# Binding the helix and strands of a Bacillaceae transposase family protein

A protein surface that mixes greasy side chains with charged groups and exposed backbone poses a chemical problem: a binder must cover the nonpolar parts without burying polar groups unpartnered. The target here, a transposase family protein from Bacillaceae (possibly one domain of it), presents such a surface across a helix and several strands. The structures and binding effects below are model predictions, and experiments could show otherwise.

Target sequence: MQHHFIIELLGIKDKHVDLWNIEKDSNKWLIELHTKVKKQKCPLCKERTKRIHSYRKQSIQGPILANTPVKIIVKKRRYLCTHCRHTNDYKWWIPTKDVRIP

The starting design is an 88-residue minibinder that meets the target with its first and fourth helices: GKALESIILFFLEFLRALYRYERRKDRKEYEEEFAKLLSKGQREAEKESGVSPEEFEKLLKELEKVRNNPDEAFKVLKKYAKKFFLPQ

This is the structural model for those sequences.
């Protein structure tokens, strides 16, 4: 499900993130983004992969809307090179820079 | 300002209901939450909101028409979010 208008409303111009969850605690909104799955060039062997190794979260303080804080979590993907596996060197990386809000 | 922020929060409530349905696939839960949000919206339409009262009423009418269809409800929310928050 694509909800680009919320990403634009939050001031996020990164084209590589998408909204995947919205939750509400007693005292804040939690908006969860994730990076889209795309073929990525291995920084070592330059072969492309879509294999996901693991995830890393980036926490961003969002705006306060009607006295309710918004917290933004970006779930970034670590990619695993399938070509380098032949050499018994498992390499993973996070291809996206930290998401910024202006 | 703060009036517009209340409308943004209203949109977030509907979006939360849609994402919860995507994960849980619980249609009864979704339909109950959607109905509660529509009732809340009708009460909010009587308050100053920073958007056209006529356009807000149209939003509510369109959401009612699609209340049982999450994909169509998302399209309605997207259409009105662009009108209210992201003018072109």
């Amino acid at each position: 499900m694509q909800h680009h208008f919320i990403i634009e409303l939050l001031g996020i111009k990164d084209k590589h993130v998408d909204l995947w969850n919205i939750e509400k605690d007693s005292n804040k909104w939690l908006i969860e983004l994730h990076t889209k799955v795309k073929k990525q060039k291995c920084p070592l062997c330059k072969e492309r992969t879509k294999r996901i190794h693991s995830y890393r979260k980036q926490s961003i303080q969002g705006p306060i809307l009607a006295n309710t804080p918004v917290k933004i979590i970006v779930k970034k993907r670590r990619y695993l090179c399938t070509h380098c596996r032949h050499t018994n060197d498992y390499k993973w990386w996070i291809p996206t820079k930290d998401v910024r809000i202006p | 300002g703060k009036a517009l922020e209340s409308i943004i929060l209203f949109f977030l409530e509907f979006l939360r209901a849609l994402y919860r349905y995507e994960r849980r696939k619980d249609r009864k839960e979704y339909e109950e939450e959607f109905a509660k949000l529509l009732s809340k919206g009708q009460r909010e339409a009587e308050k100053e909101s920073g958007v056209s009262p006529e356009e807000f009423e149209k939003l509510l009418k369109e959401l009612e028409k699609v209340r049982n269809n999450p994909d169509e409800a998302f399209k309605v929310l997207k259409k009105y979010a662009k009108k209210f928050f992201l003018p072109q």

All changes are to the binder. Each design is built from and compared with the working design, the best so far, which is replaced only where stated.

## The first helix against target Trp29 and Leu65

Lys2Ala/Glu5Leu is expected to hurt binding. Binder position 2 has no lasting contact either way. Leu5 still rests against target Leu65 but loses the glutamate's hydrogen bond to the backbone of target Ala66, the likelier source of the cost.

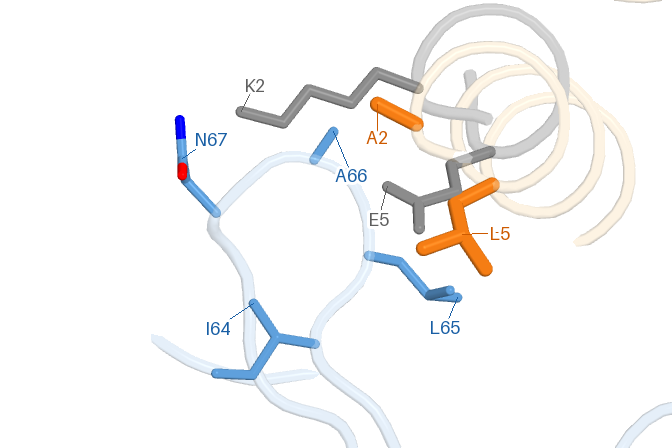
Glu5Leu and Lys2Ala near target Ile64 to Asn67, with old side chains gray, new ones orange and target residues blue. Here and below, any dashes link polar atoms that lie close in one sampled model; only those that persist from model to model count as bonds in the text.

Leu12Lys/Phe74Leu is expected to hurt badly, and the binder has no reliable predicted placement. Binder Leu12 lay against target Ile6 and Trp29, and binder Phe74 against target His3 and Phe5. Burying a charge at position 12 is plausibly costly, though the lost ring may also matter.

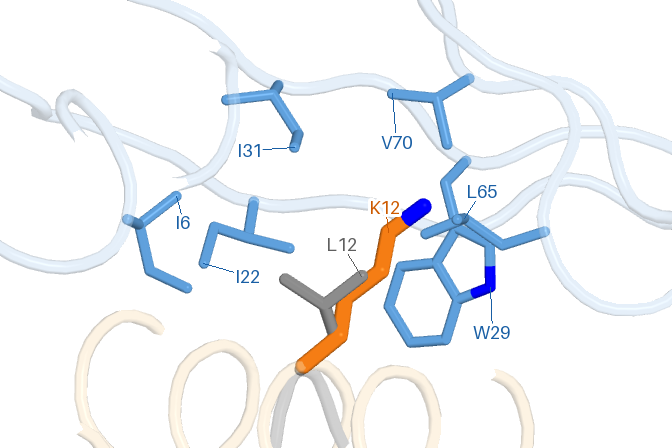
Leu12Lys, laid onto the earlier design's pose, among target Ile6, Trp29, Ile31 and Leu65.

Glu5Asp/Arg23Lys is expected to make little difference. Binder Asp5 keeps a carboxylate and the hydrogen bond to the target's Ala66 backbone. Binder Lys23 keeps a positive charge and hydrogen-bonds to target Asn21, which the arginine only grazed.

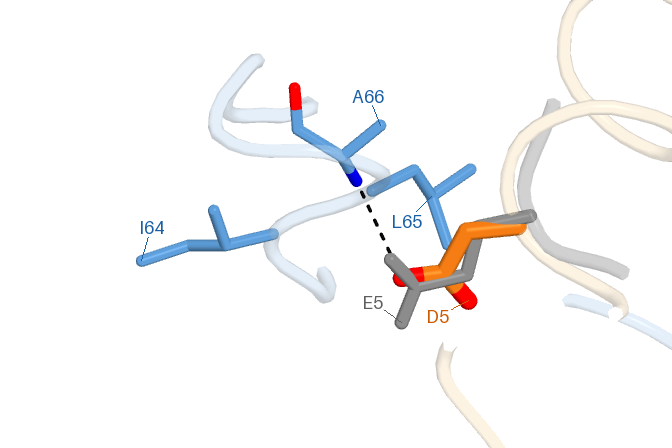
Glu5Asp beside target Ile64, Leu65 and Ala66.

A large loss is expected from Leu12Tyr/Glu13Tyr, for which no dependable complex emerges. The first change brings a hydroxyl to nonpolar surroundings, and the second removes a salt bridge to target Lys24. Either could contribute.

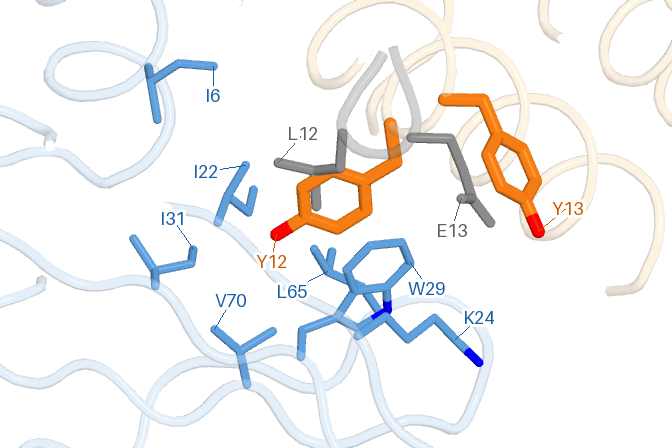
Leu12Tyr and Glu13Tyr near target Ile6, Lys24, Trp29 and Leu65.

Glu13Val alone is expected to hurt severely, again leaving the binder's placement uncertain. The glutamate lay along target Trp29 and paired with target Lys24. Valine branches close to the backbone and may fit this part of the helix poorly, but there are no new contacts to confirm a cause.

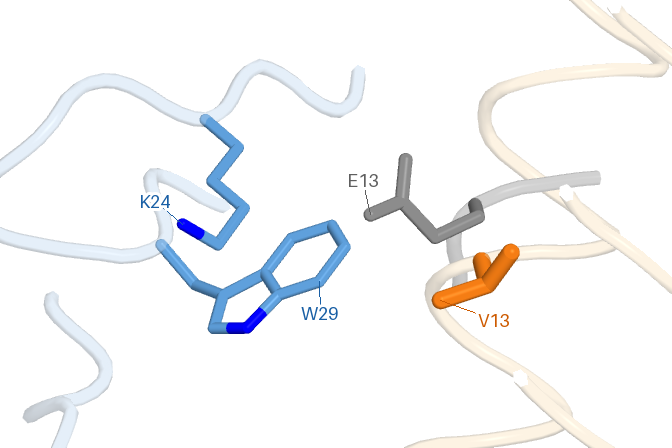
Glu13Val beside target Lys24 and Trp29.

Leu12Phe is expected to help. The ring keeps the leucine's contacts with target Ile6 and Trp29 and also reaches target Ile31 and Leu65, apparently filling a hydrophobic pocket more completely. Nearby, binder Arg16 gains a salt bridge to target Glu23. This becomes the working design.

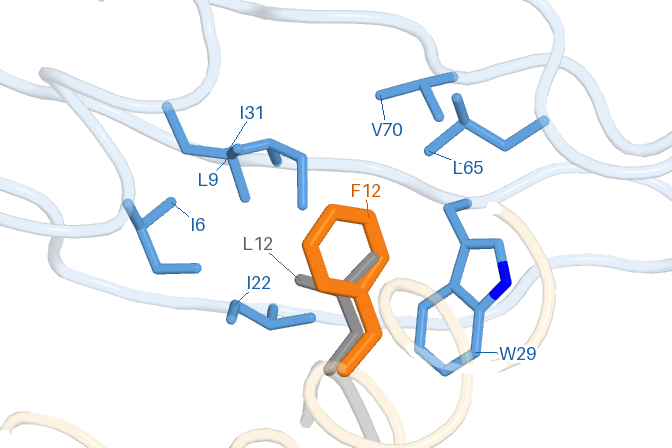
Leu12Phe among target Ile6, Ile22, Trp29, Ile31 and Leu65.

With Glu5Asn, the change is expected to hurt. Asparagine still touches target Leu65 but loses target Ala66 and its backbone hydrogen bond. Since the similarly sized aspartate kept that bond, the carboxylate seems to matter more than length.

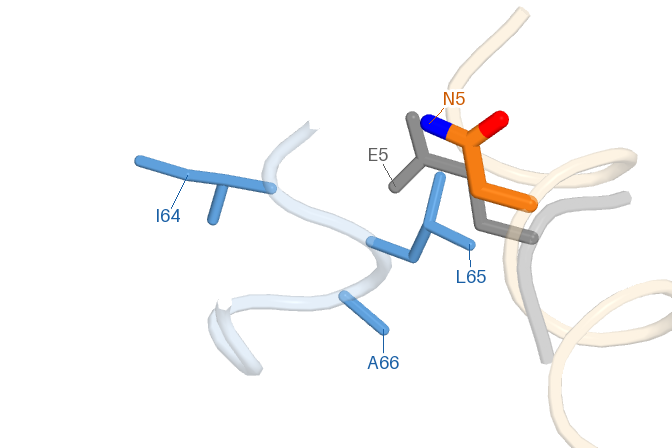
Glu5Asn beside target Ile64, Leu65 and Ala66.

## The edge around target Trp20 and Asn21

Arg23His/Phe85Met is expected to hurt considerably. In the working design, binder Arg23 hydrogen-bonds to target Asn21 and forms a salt bridge with target Glu23, whereas the shorter, mostly neutral histidine only brushes target Trp20. Binder Met85 preserves the contact with target Leu9, so suspicion falls mainly on position 23.

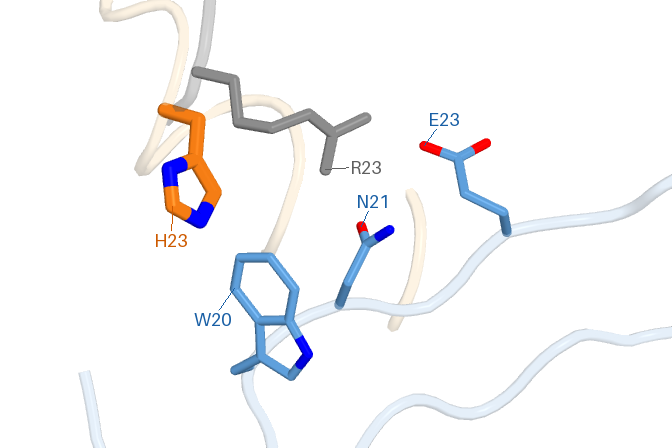
Arg23His near target Trp20, Asn21 and Glu23.

Tyr19Met/Phe74Tyr is expected to help. Binder Met19 gives up the tyrosine's hydrogen bond to target His3 and makes a narrower contact with target Leu19, Asn21 and Ile22. Binder Tyr74 now hydrogen-bonds to the His3 backbone, and binder Leu77 meets target Phe5. The gain may come from flexible packing at 19, the new hydroxyl at 74, or both. Both changes enter the working design.

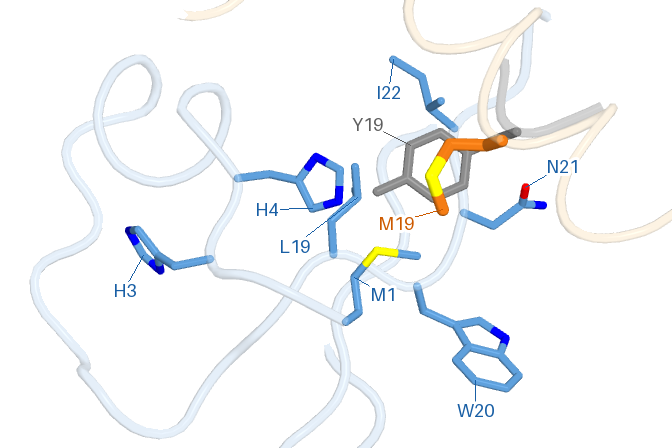
Tyr19Met near target His3, Leu19, Trp20, Asn21 and Ile22.

## The first helix between target Leu65 and Ile22

Ile8Lys is expected to be about neutral. Either residue touches target Leu65, probably because lysine's carbon chain can supply the contact while its charge stays in water.

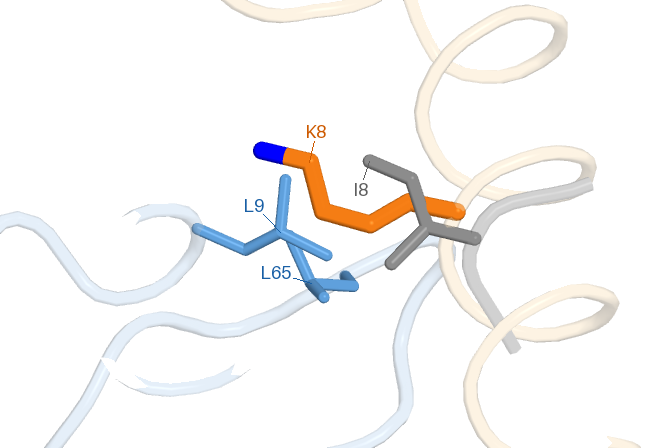
Ile8Lys beside target Leu9 and Leu65.

Phe12Val is expected to hurt greatly. Valine retains target Trp29 but no longer reaches target Ile6, Ile22, Ile31 or Leu65. With leucine intermediate and phenylalanine best, this pocket appears to reward nonpolar volume.

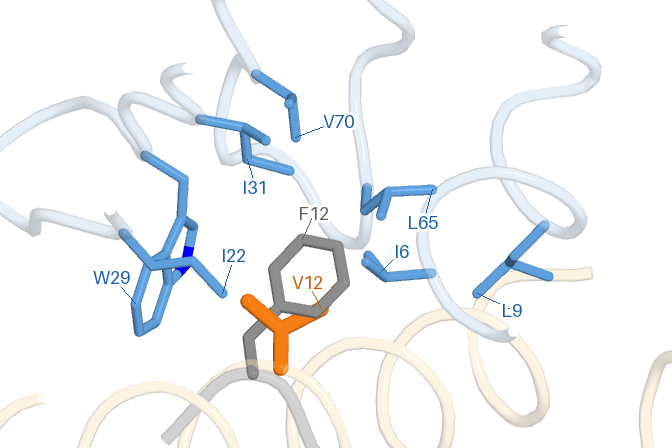
Phe12Val among target Ile6, Ile22, Trp29, Ile31 and Leu65.

For Leu9Phe/Arg16Glu, the expected harm is large. Binder Phe9 extends from target Leu65 to Lys24, Trp29 and Thr68, so wider contact is no guarantee of improvement. Binder Glu16 gains a hydrogen bond to the target's Lys24 backbone but puts a negative charge beside target Glu23, which loses its salt bridges to binder positions 16 and 23. Charge repulsion or crowding by the ring could be responsible.

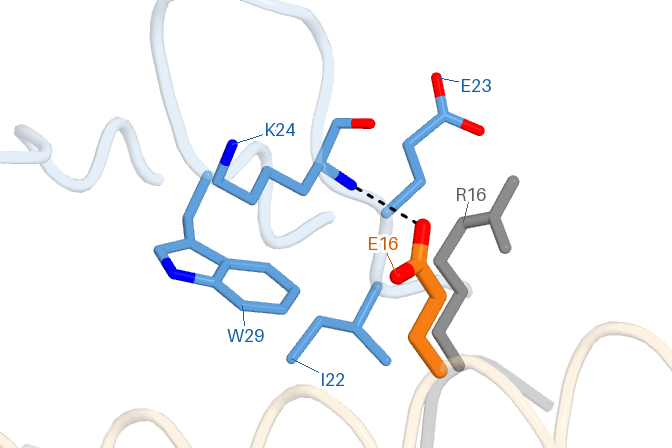
Arg16Glu near target Ile22, Glu23, Lys24 and Trp29.

Leu15Thr/Arg16Ser is expected to help. Binder Thr15 keeps target Ile6 and Ile22 but leaves Phe5. Binder Ser16 trades the salt bridge with target Glu23 for a hydrogen bond to the target's Ile22 backbone, while binder Tyr74 loses its bond to target His3. Smaller side chains may let the helix sit more snugly against the strand, although neither change is tested alone. The pair is carried into the working design.

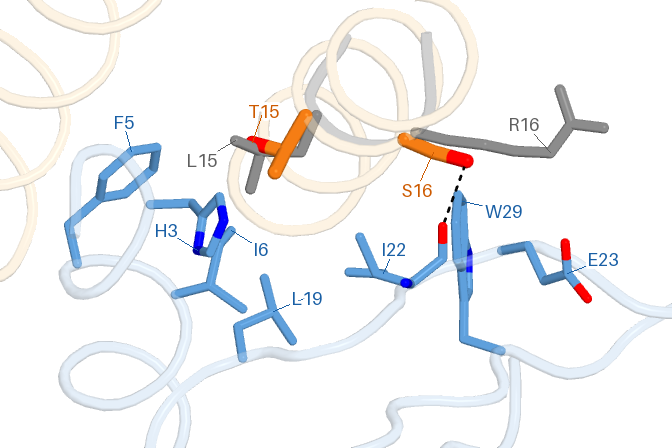
Leu15Thr and Arg16Ser near target Phe5, Ile6, Ile22, Glu23 and Trp29.

## The target helix and the flank of Trp29

Tyr74Ala/Leu86Tyr is expected to hurt. Binder Ala74 keeps target Gln2 but loses His3. In the binder's terminal loop, Tyr86 gives up nonpolar contact with target Leu9 and hydrogen-bonds to the backbone of target Glu8 and Leu9. These bonds apparently do not repay the lost packing.

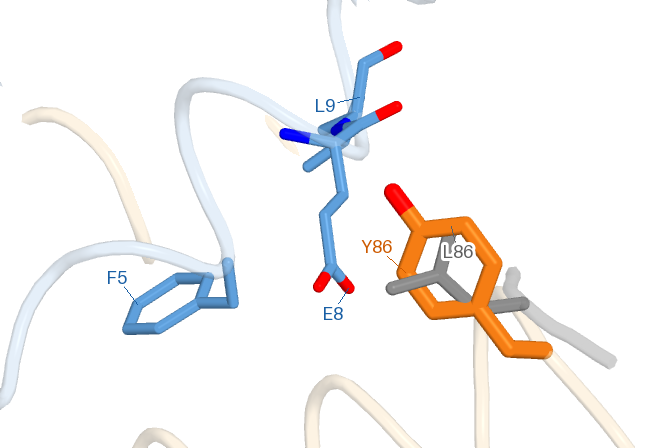
Leu86Tyr beside target Phe5, Glu8 and Leu9.

Little net effect is expected from Lys82Glu/Phe85Leu. Binder Leu85 covers target Leu9 as the ring did. Binder Glu82 puts a like charge near target Glu8, which the lysine scarcely touched, and exposure to water may soften the repulsion.

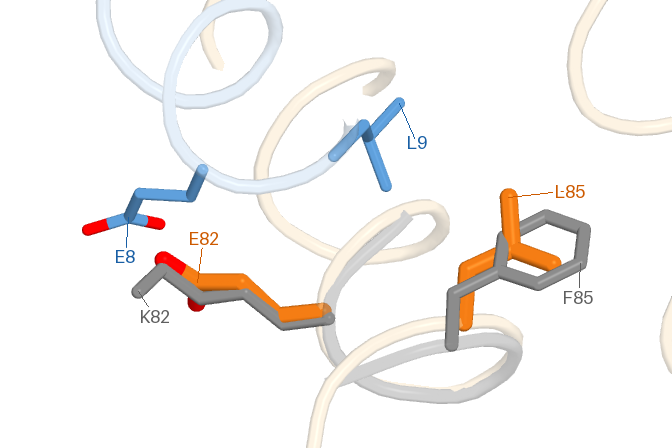
Phe85Leu and Lys82Glu near target Glu8 and Leu9.

Glu13Ala/Lys78Gly is expected to leave binding much as it is. Binder Ala13 still touches target Trp29, and the glutamate it replaces no longer pairs with target Lys24 in this working design. Binder Gly78 nearly loses contact with target Phe5, suggesting that the lysine contributes little.

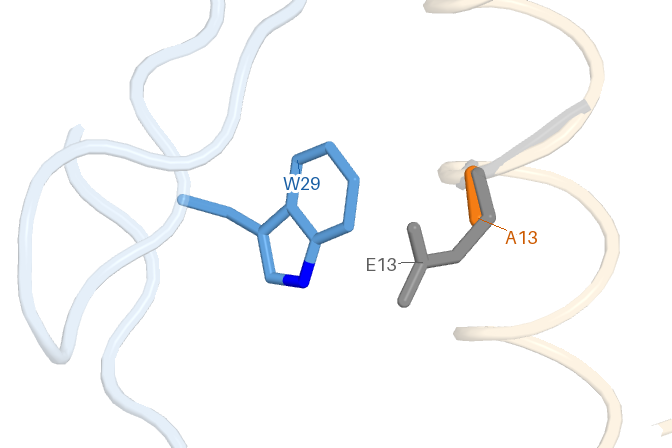
Glu13Ala beside target Trp29.

Arg23Pro/Ala81Arg is expected to hurt a great deal. Proline abandons the bonds to target Asn21 and Glu23 and probably distorts the binder's helix. Binder Arg81 keeps target Phe5 and Leu9 and adds a salt bridge to target Glu8, but its bulk may be a burden too, since binder Leu86 loses touch with that glutamate.

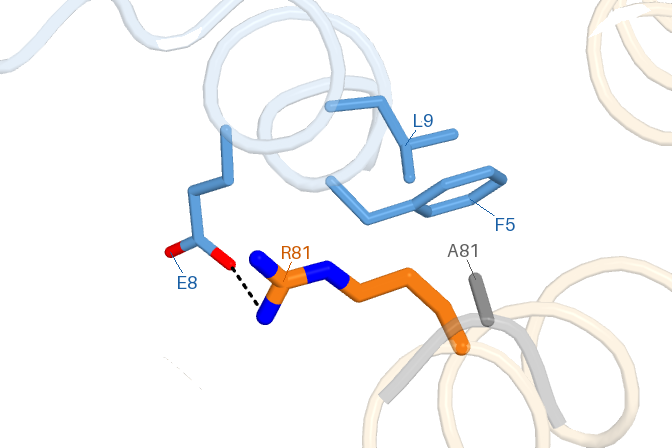
Ala81Arg near target Phe5, Glu8 and Leu9.

Glu13Asp/Lys36Arg is expected to have essentially no effect. Binder Asp13 stays against target Trp29, and position 36, on the second helix, remains clear of the target. Since alanine and aspartate are both tolerated at 13, the earlier valine result more likely reflects shape than lost charge.

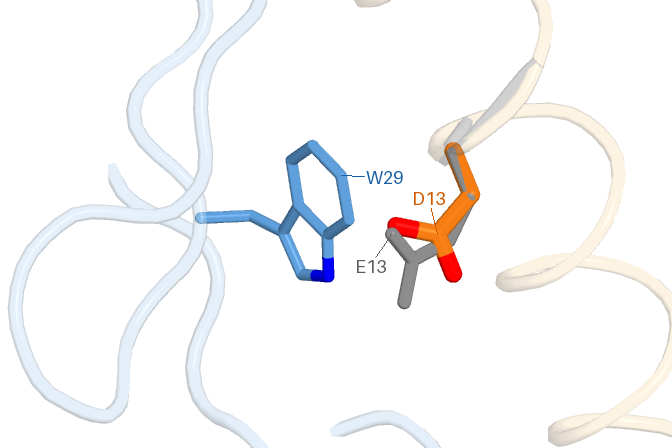
Glu13Asp beside target Trp29.

## What the target wants from a binder

The best design carries Leu12Phe/Leu15Thr/Arg16Ser/Tyr19Met/Phe74Tyr. It has a confidently modelled interface and is predicted to bind far better than the starting design.

Final sequence: GKALESIILFFFEFTSALMRYERRKDRKEYEEEFAKLLSKGQREAEKESGVSPEEFEKLLKELEKVRNNPDEAYKVLKKYAKKFFLPQ

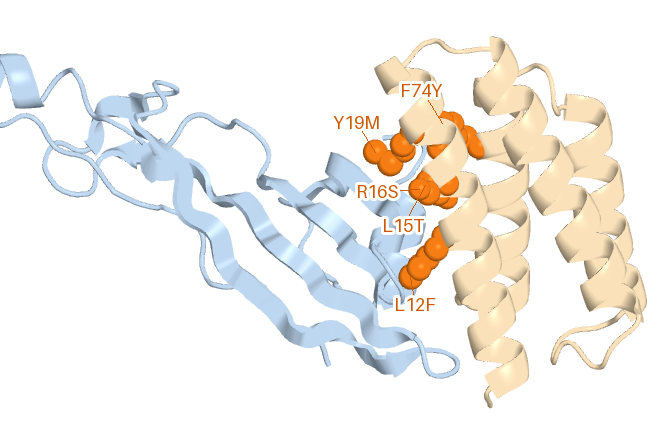
The whole final complex, with the target pale blue, the binder pale orange and side chains that differ from the start as orange spheres.

The predictions favor a large nonpolar ring at binder position 12, filling the pocket lined by target Ile6, Ile22, Trp29, Ile31 and Leu65. Polar anchors flank it: a carboxylate at binder position 5 for the target's Ala66 backbone, and a long cationic side chain at 23 for target Asn21 and Glu23. Small hydroxyl-bearing residues at binder positions 15 and 16 are favored as a pair, as is methionine at 19 with tyrosine at 74. Nonpolar residues at binder positions 77, 81, 85 and 86 cover target Phe5 and Leu9, while positions 8, 78 and 82 appear tolerant.

The clearest substitutions to avoid in the binder are valine at 12 or 13 and asparagine at 5. Paired changes also argue, less directly, against leucine at 5, lysine or tyrosine at 12, glutamate at 16, histidine or proline at 23, and alanine at 74.